# Recognition of a Pseudomonadota integrase by a nanobody

The surface that this nanobody covered on a Pseudomonadota integrase was mostly helical. It offered a patch of aromatic and aliphatic side chains, a short stretch of loop made of small residues, and the polar groups of an arginine and nearby histidines.

Target sequence, which may be one domain of the integrase: MVLNEVFGLLKSIGAVRSESEFSKDWLGRSECYLRSLRFVGTEPSISTIAVCASKLQHYGKRMCATHEHEYLGKRFLSLAEQCHAYINSTAEQTWMASL

Starting nanobody (VHH) sequence: AVQLQASGGGFVQPGGSLRLSCAASGFIDGDDVMGWFRQAPGKEREFVSAIRLSNGDTYYADSVKGRFTISRDNSKNTVYLQMNSLRAEDTATYYCAAGLPFAIYRELFYLYWGQGTQVTVSS

Co-folded model of the target and the binder:
Amino acid sequence: MVLNEVFGLLKSIGAVRSESEFSKDWLGRSECYLRSLRFVGTEPSISTIAVCASKLQHYGKRMCATHEHEYLGKRFLSLAEQCHAYINSTAEQTWMASL
Amino acid sequence: AVQLQASGGGFVQPGGSLRLSCAASGFIDGDDVMGWFRQAPGKEREFVSAIRLSNGDTYYADSVKGRFTISRDNSKNTVYLQMNSLRAEDTATYYCAAGLPFAIYRELFYLYWGQGTQVTVSS
């Protein structure tokens, strides 16, 4: 799941300290959001992934504007692209199913 | 590009006060943080204080809480560090920096750095 990869990167670089912080600060959800999804066995909402992708893209672009942070910025942008791919695939399934 | 200009350093006796200023030129995102780091000779650079530009929230290293106050002007172009009850261990080069909203005490995420200003606390 793409959100697990995003959390892993953010924790490894110290941008978040816990999954609870990731849920609140990067997903805009309750601190228990990801734990609840695992317990129920459901996928995160598209809006949650879109918020995450938007933050990755925004900060990734800003980090890429400086030579010192370019490597990390590119990693953010790559994860944002993965989020967008998931969103597009899910949206296609929705409207194609209604044909 | 953002340029940061730090000023206000100097010599002061223990117990004295100084006020540092950091002026930003160029665009700073409204949800960014601006802050202060310091580095004494032979030591790693350490976080001192930060302020979030969107809402004015302030953050302090434990070593300076109650003695230092960070603030900003209404234009959000300049931040100040009021340093009271200065001690010899506050002697360092002080650097102003601006960074991403999740930077706060995490130096890695401060993207723009000013030149240092020297603060010396000595009898």

All structures and effects on binding described here came from computation, not from experiment. Each round compared a variant with the baseline, the best design up to that point. Residues are numbered sequentially along each chain, not by an antibody scheme.

In the starting design, most of the contact came from the binder's third hypervariable loop, CDR3. Its L100, P101 and F102 gathered around target Y59, while L108, F109 and L111 covered the region of target I13, R62, H69 and L72. From CDR1, D29 and D32 reached target H58 and R62, respectively.

## CDR1 and CDR3 around target R62

Round 1 made the replacement D32E in CDR1, and computed binding stayed about level. Glutamate formed the same salt bridge with target R62 that aspartate had, and binder L111 gained contact with target M63. The ion pair appeared to tolerate an extra methylene without profiting from it, so the starting design remained the baseline.

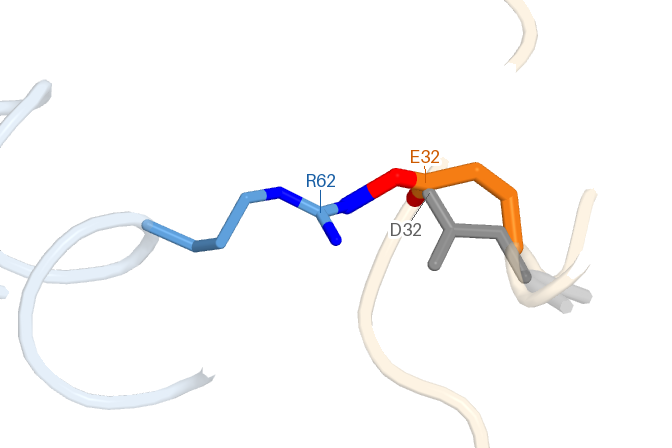
D32E is shown beside target R62, with the old side chain in gray, the new one in orange and the target in blue. Here and below, any dashes link polar atoms that lie close in one sampled model; the discussion ignores those that don't recur across predictions.

With D32I/L111H in round 2, the predicted effect was negative. Binder D32 had paired with target R62, and L111 had rested against target R62 and H69. The variant could not be placed reliably, so its contacts were unknown. Loss of the negative charge, a more polar side chain at 111, or both could have been responsible.

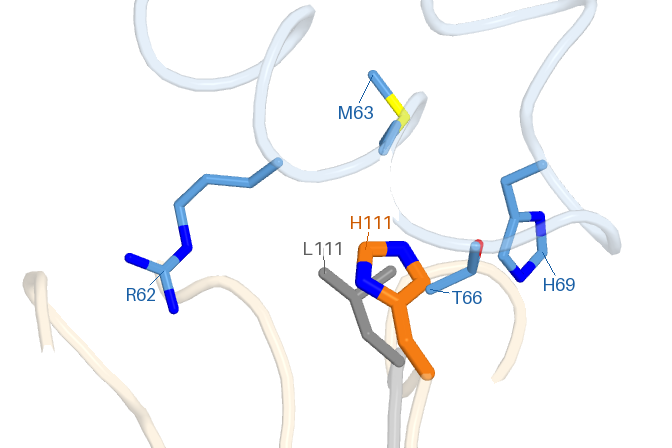
L111H is shown among target R62, M63, T66 and H69.

## The nonpolar patch and its rim

Round 3 introduced L100Q/F102A, which was predicted to weaken binding. Binder L100 had lain against target Y59, R62 and M63, and F102 against target A15, W26, Y59 and F76. No dependable arrangement emerged for the variant. An amide in place of leucine and a methyl in place of the aromatic side chain would both be expected to reduce nonpolar burial, though their effects were not separated.

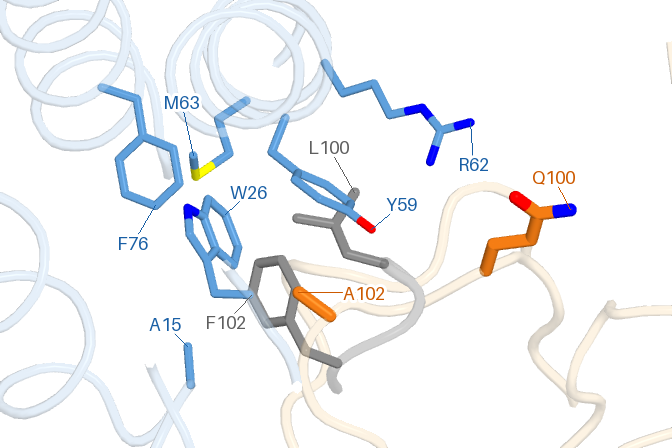
L100Q and F102A appear with target A15, W26, Y59, R62, M63 and F76.

Computed binding went down with L108V/L111P in round 4. The backbone of binder L108 had made a hydrogen bond to target H69, which L111 also touched. The new geometry was uncertain, but branched valine and cyclic proline both restrict the main chain, and either might have distorted this part of CDR3.

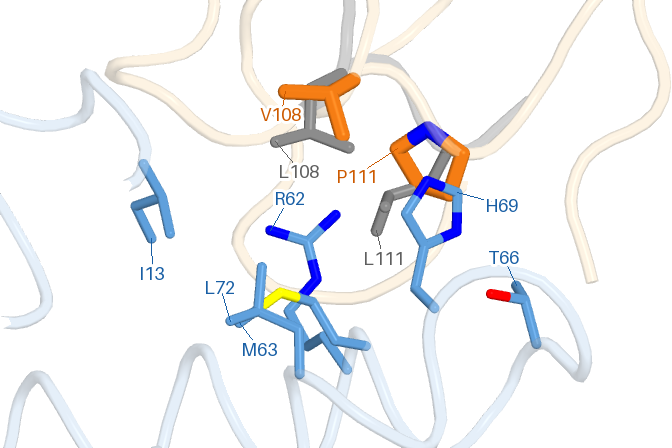
L108V and L111P are overlaid on the baseline pose, near target I13, R62, M63, H69 and L72.

The CDR1 pair D29Q/D31T, in round 5, made the nanobody less likely to bind, by the model. Binder D29 had been hydrogen-bonded to target H58, and D31 had grazed target Y59; their successors could not be located with confidence. Removing negative charge near target R62 was one possible cause.

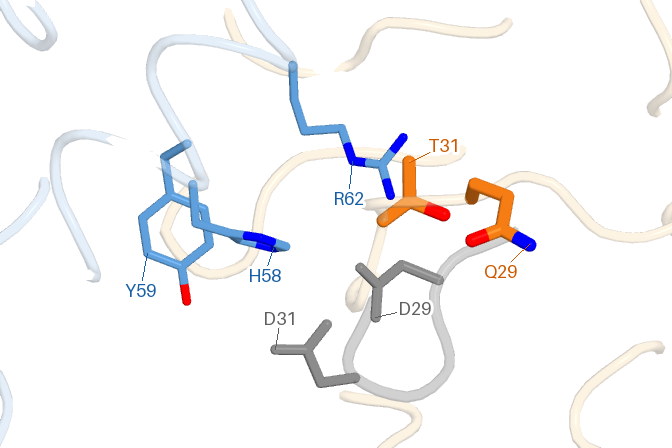
D29Q and D31T are drawn with target H58, Y59 and R62.

Round 6 tested L111V/Y112N, and computed binding fell. Binder L111 had leaned on target R62 and H69, whereas Y112 had only brushed R62. The modelled complex was too uncertain to show new contacts. Valine may have lacked the reach of leucine, or the tyrosine may have been supporting the base of the loop.

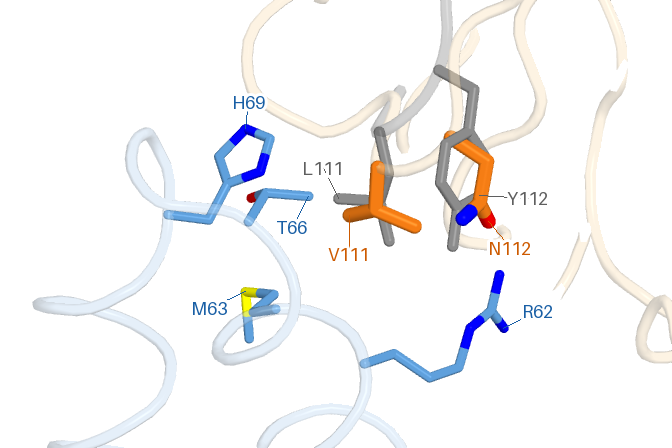
L111V and Y112N are seen with target R62, M63, T66 and H69.

## The middle of CDR3, target G14 and target Y59

In round 7, L53T/R106S had an essentially neutral predicted effect. Binder position 53, in CDR2, had no lasting contact with either side chain, and serine at 106 gave up the arginine's faint touch on target G14. The nanobody shifted, and its F109 met target M63. Neither original side chain seemed essential, but the variant was not carried forward.

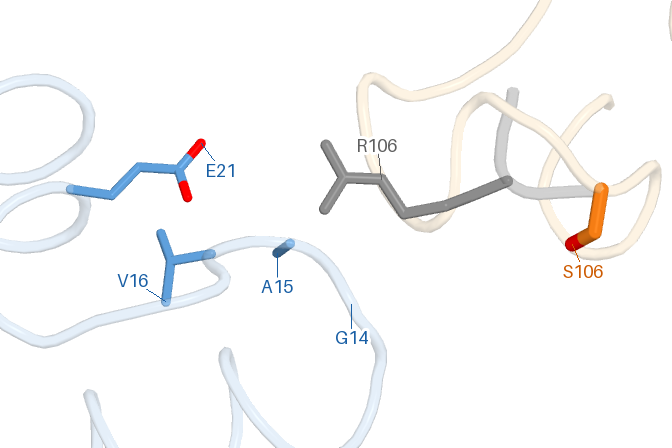
R106S is shown near target G14, A15, V16 and E21.

L100K/Y105T followed in round 8 and was predicted to weaken binding. Binder Y105 had made no steady contact, while L100 had sat against target Y59, R62 and M63. Although no trustworthy pose was obtained, lysine would plausibly be a poor fit in a largely nonpolar site beside another positive charge. A contribution from Y105T could not be excluded.

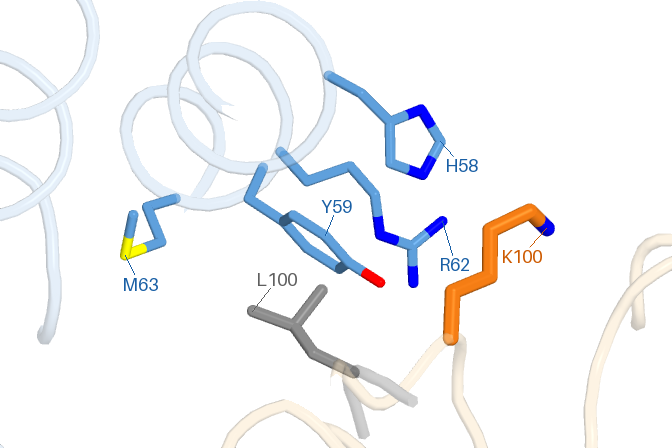
L100K appears among target H58, Y59, R62 and M63.

Round 9 combined D31E/R106S and left computed binding much as it was. The longer acid at binder position 31 turned a glancing contact with target Y59 into a hydrogen bond, while S106 again lost touch with target G14. The bond brought no evident net gain, perhaps because exposed polar groups are already well served by water. The baseline was retained.

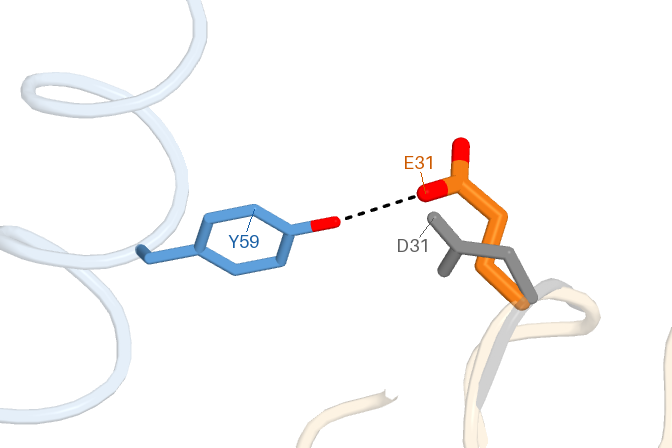
D31E is drawn beside target Y59.

## CDR3 along target I13, H69 and L72

The predicted effect of R106W/F109Y, in round 10, was negative. Binder F109 had nestled against target I13 and L72, with R106 at the fringe by target G14. The variant's position was unresolved. A hydroxyl may have been costly among aliphatic side chains, or the bulky tryptophan may have crowded the target's loop.

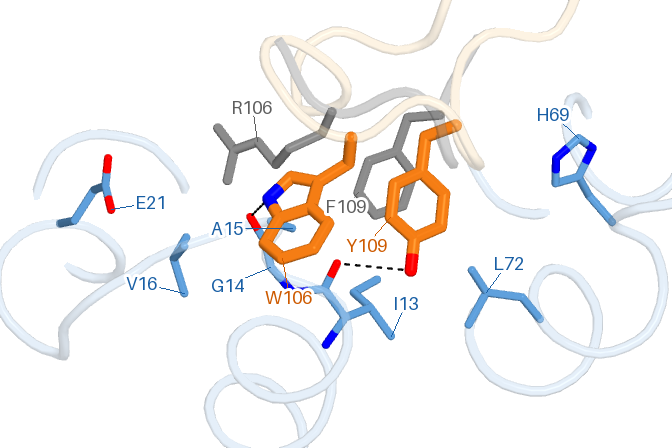
R106W and F109Y are shown with target I13, G14, A15, H69 and L72.

Round 11 brought Y110S/L111H, and the model rated the nanobody less likely to bind. Binder Y110 had skimmed target H69, while L111 had lain against both H69 and R62; no reliable contacts could be assigned afterward. Every variant lacking L111 had now fared worse, which suggested a preference for leucine, although each had carried a second replacement.

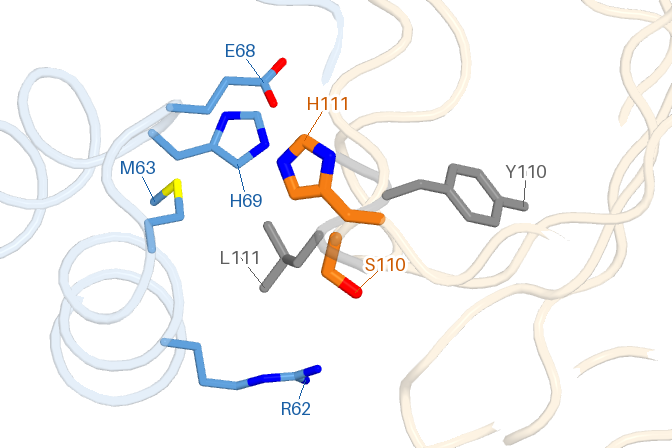
Y110S and L111H appear beside target R62, M63, E68 and H69.

With P101N/Y110D in round 12, computed binding dropped sharply. The ring of binder P101 had rested on target Y59, and Y110 had lightly touched target H69. The variant had no well-defined placement. Proline both presents a nonpolar face to aromatic rings and stiffens a loop, so asparagine may have cost packing and shape together, though the new charge at 110 could also have mattered.

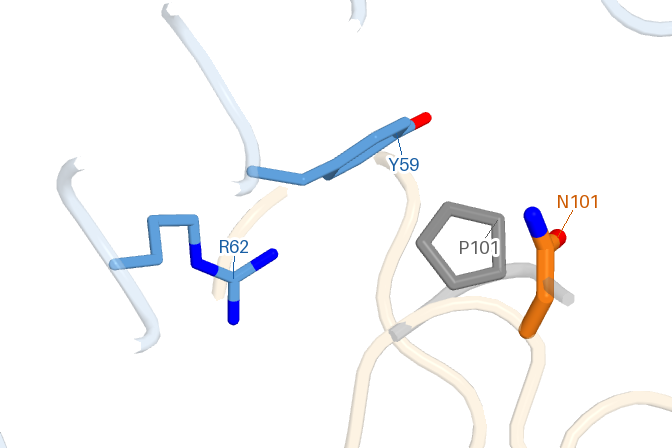
P101N is overlaid on the baseline pose, with target Y59 and R62.

In round 13, D31S/L108T had a negative predicted effect. Binder D31 had made only marginal contact with target Y59, and L108 had bonded to target H69 through its backbone. The new complex was too doubtful to interpret. Threonine branches next to the main chain, as the valine of round 4 did, and may have disfavored the local conformation, but neither was tested alone.

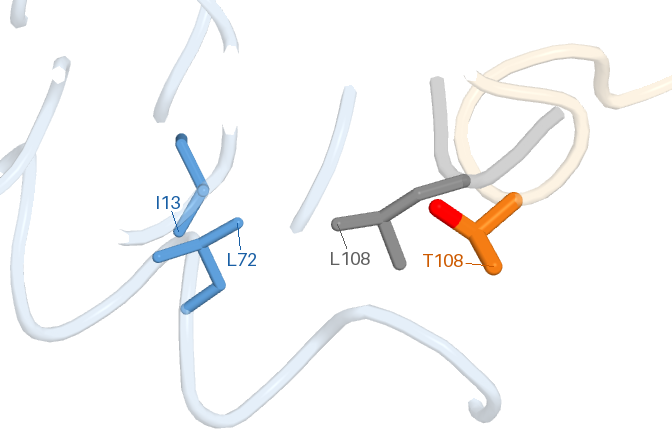
L108T is shown with target I13 and L72.

## The helical face at target H58, Y59 and R62

Round 14 introduced D29Y/Y105D, which was predicted to strengthen binding greatly. At binder position 29, a hydrogen bond to target H58 gave way to packing against H58 and R62, both of which offer flat groups suited to an aromatic ring. Position 105 had no steady target contact before or after, though aspartate there could have altered the loop's conformation or the overall charge. The pair was carried forward together as the new baseline.

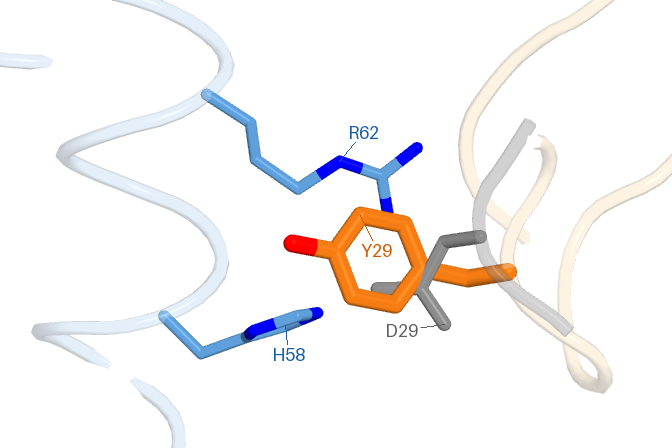
D29Y is drawn with target H58 and R62.

Computed binding declined with P101W/F102W in round 15. Binder W101 kept the proline's contact with target Y59, added a hydrogen bond to it and reached target A15. Where F102 had met target A15, W26 and Y59, W102 lost W26 and gained I13, M63 and F76. Binder L108 also settled against target H69. The broader contact did not explain the result; loss of proline's rigidity or of the fit against W26 might have.

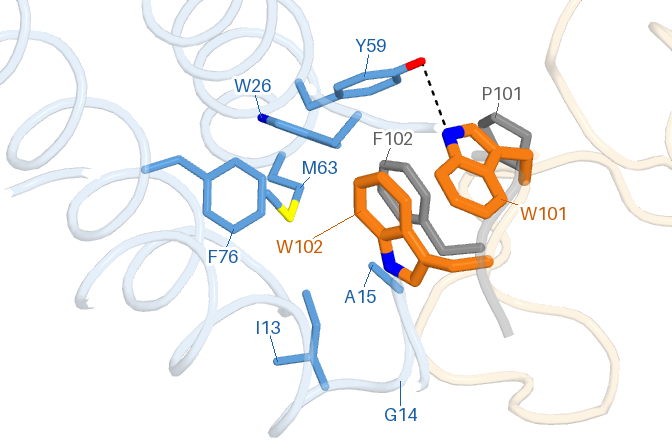
P101W and F102W appear among target I13, A15, W26, Y59, M63 and F76.

Round 16 made the single replacement D32H, and the predicted effect was strongly negative. The salt bridge to target R62 dwindled to a faint touch, and binder Y29 lost its packing on target H58 and R62, although F102 regained target F76. Since glutamate had been tolerated in round 1, negative charge appeared to be what mattered here, possibly also holding the arginine in place for Y29.

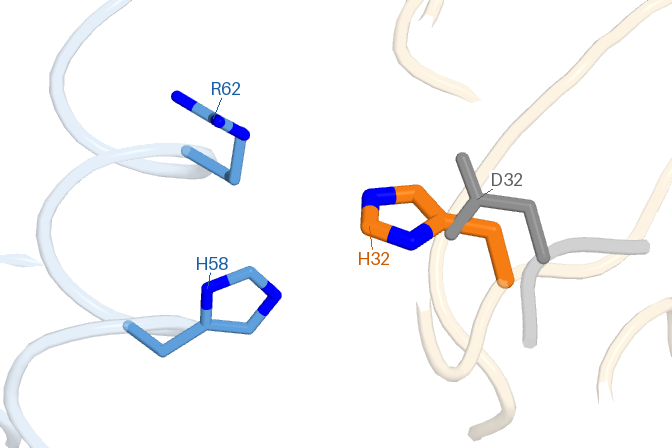
D32H is shown beside target H58 and R62.

Y29D/E107S, in round 17, made little difference to computed binding. The restored aspartate lost the tyrosine's packing on target H58 but lay against R62 and formed a salt bridge with it. Binder position 107 had no persistent contact in either form. The gain in round 14 therefore could not simply be assigned to tyrosine: Y105D may have contributed, or E107S may have offset a loss here. The baseline kept Y29 and E107.

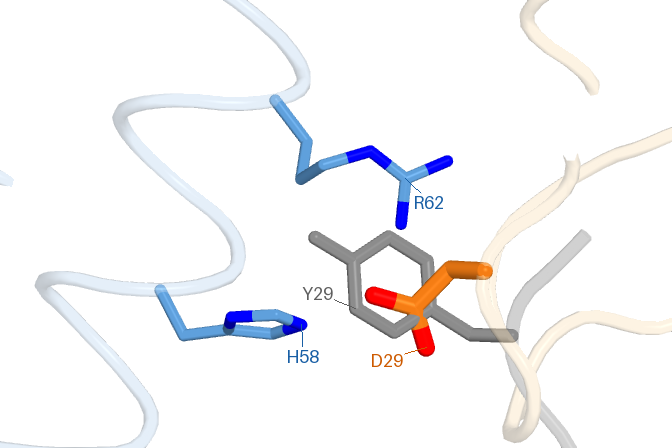
Y29D is seen with target H58 and R62.

## The edge at target I13, G14 and A15

In round 18, R106N made the nanobody more likely to bind, by the model, and entered the baseline. Asparagine only grazed target I13 and G14, as arginine had, but binder A103 now met target A15 and F109 met target G14. The benefit seemed indirect, perhaps a closer seating of CDR3. Smaller size alone was a doubtful explanation, since the earlier pairs containing R106S had brought no gain.

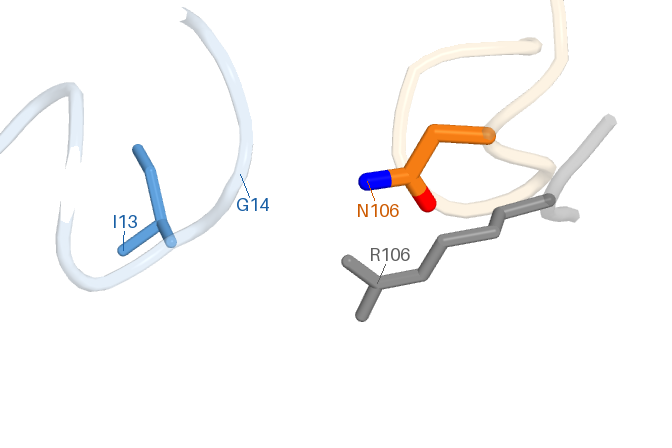
R106N is drawn near target I13 and G14.

Round 19 added G30S/A103G; computed binding went up, and both replacements were kept. Binder position 30 made no consistent target contact before or after, while glycine at 103 exchanged packing on target A15 for a light touch on G14 and A15. These contacts did not account for the improvement, which may have involved the backbone of either loop.

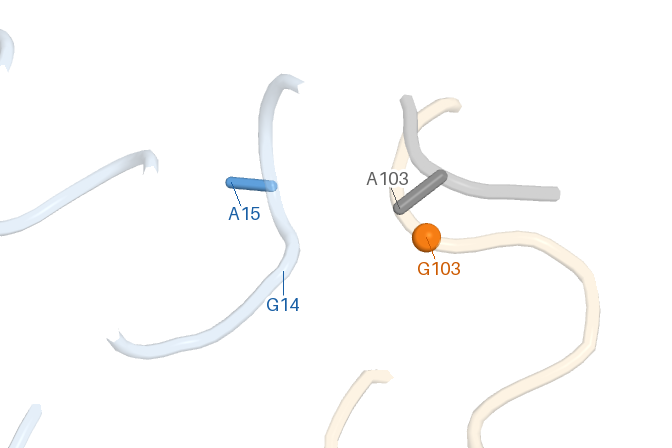
A103G is shown with target G14 and A15.

## The whole interface

The best design of the series carried D29Y/G30S/A103G/Y105D/R106N. By the model, it was far more likely to bind than the starting design, and its interface was predicted with confidence.

Final nanobody sequence: AVQLQASGGGFVQPGGSLRLSCAASGFIYSDDVMGWFRQAPGKEREFVSAIRLSNGDTYYADSVKGRFTISRDNSKNTVYLQMNSLRAEDTATYYCAAGLPFGIDNELFYLYWGQGTQVTVSS

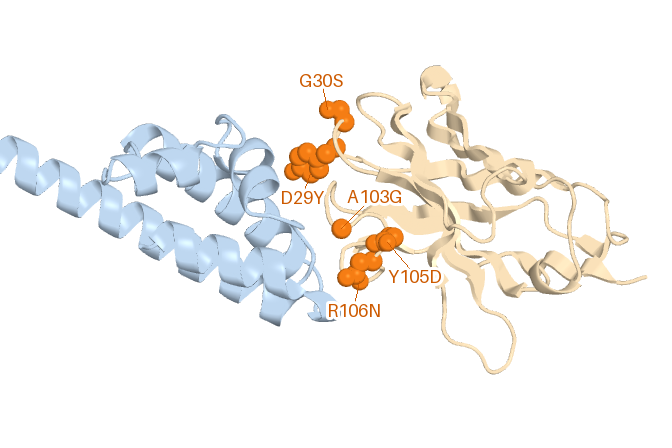
The final complex is shown with the target in pale blue, the binder in pale orange and the side chains that differ from the start as orange spheres.

The predictions favored an acid at binder position 32, paired with target R62, beside a nonpolar CDR3 surface. In that surface, L100 lay on target Y59 and M63, P101 on Y59, and F102 on A15, W26 and Y59. Farther along, binder L108 touched target L72 and bonded through its backbone to H69, F109 covered target I13 to A15, and L111 spanned target R62 and H69. At the binder's rim, either tyrosine or aspartate could serve at 29, asparagine was preferred to arginine at 106, and S30, G103 and D105 were favored only as members of pairs.

The clearest change to avoid was loss of the acid at 32. On the evidence of paired replacements, the predictions also disfavored polar or smaller residues at the nonpolar CDR3 positions, valine or threonine at 108, and tryptophans at 101 and 102 together.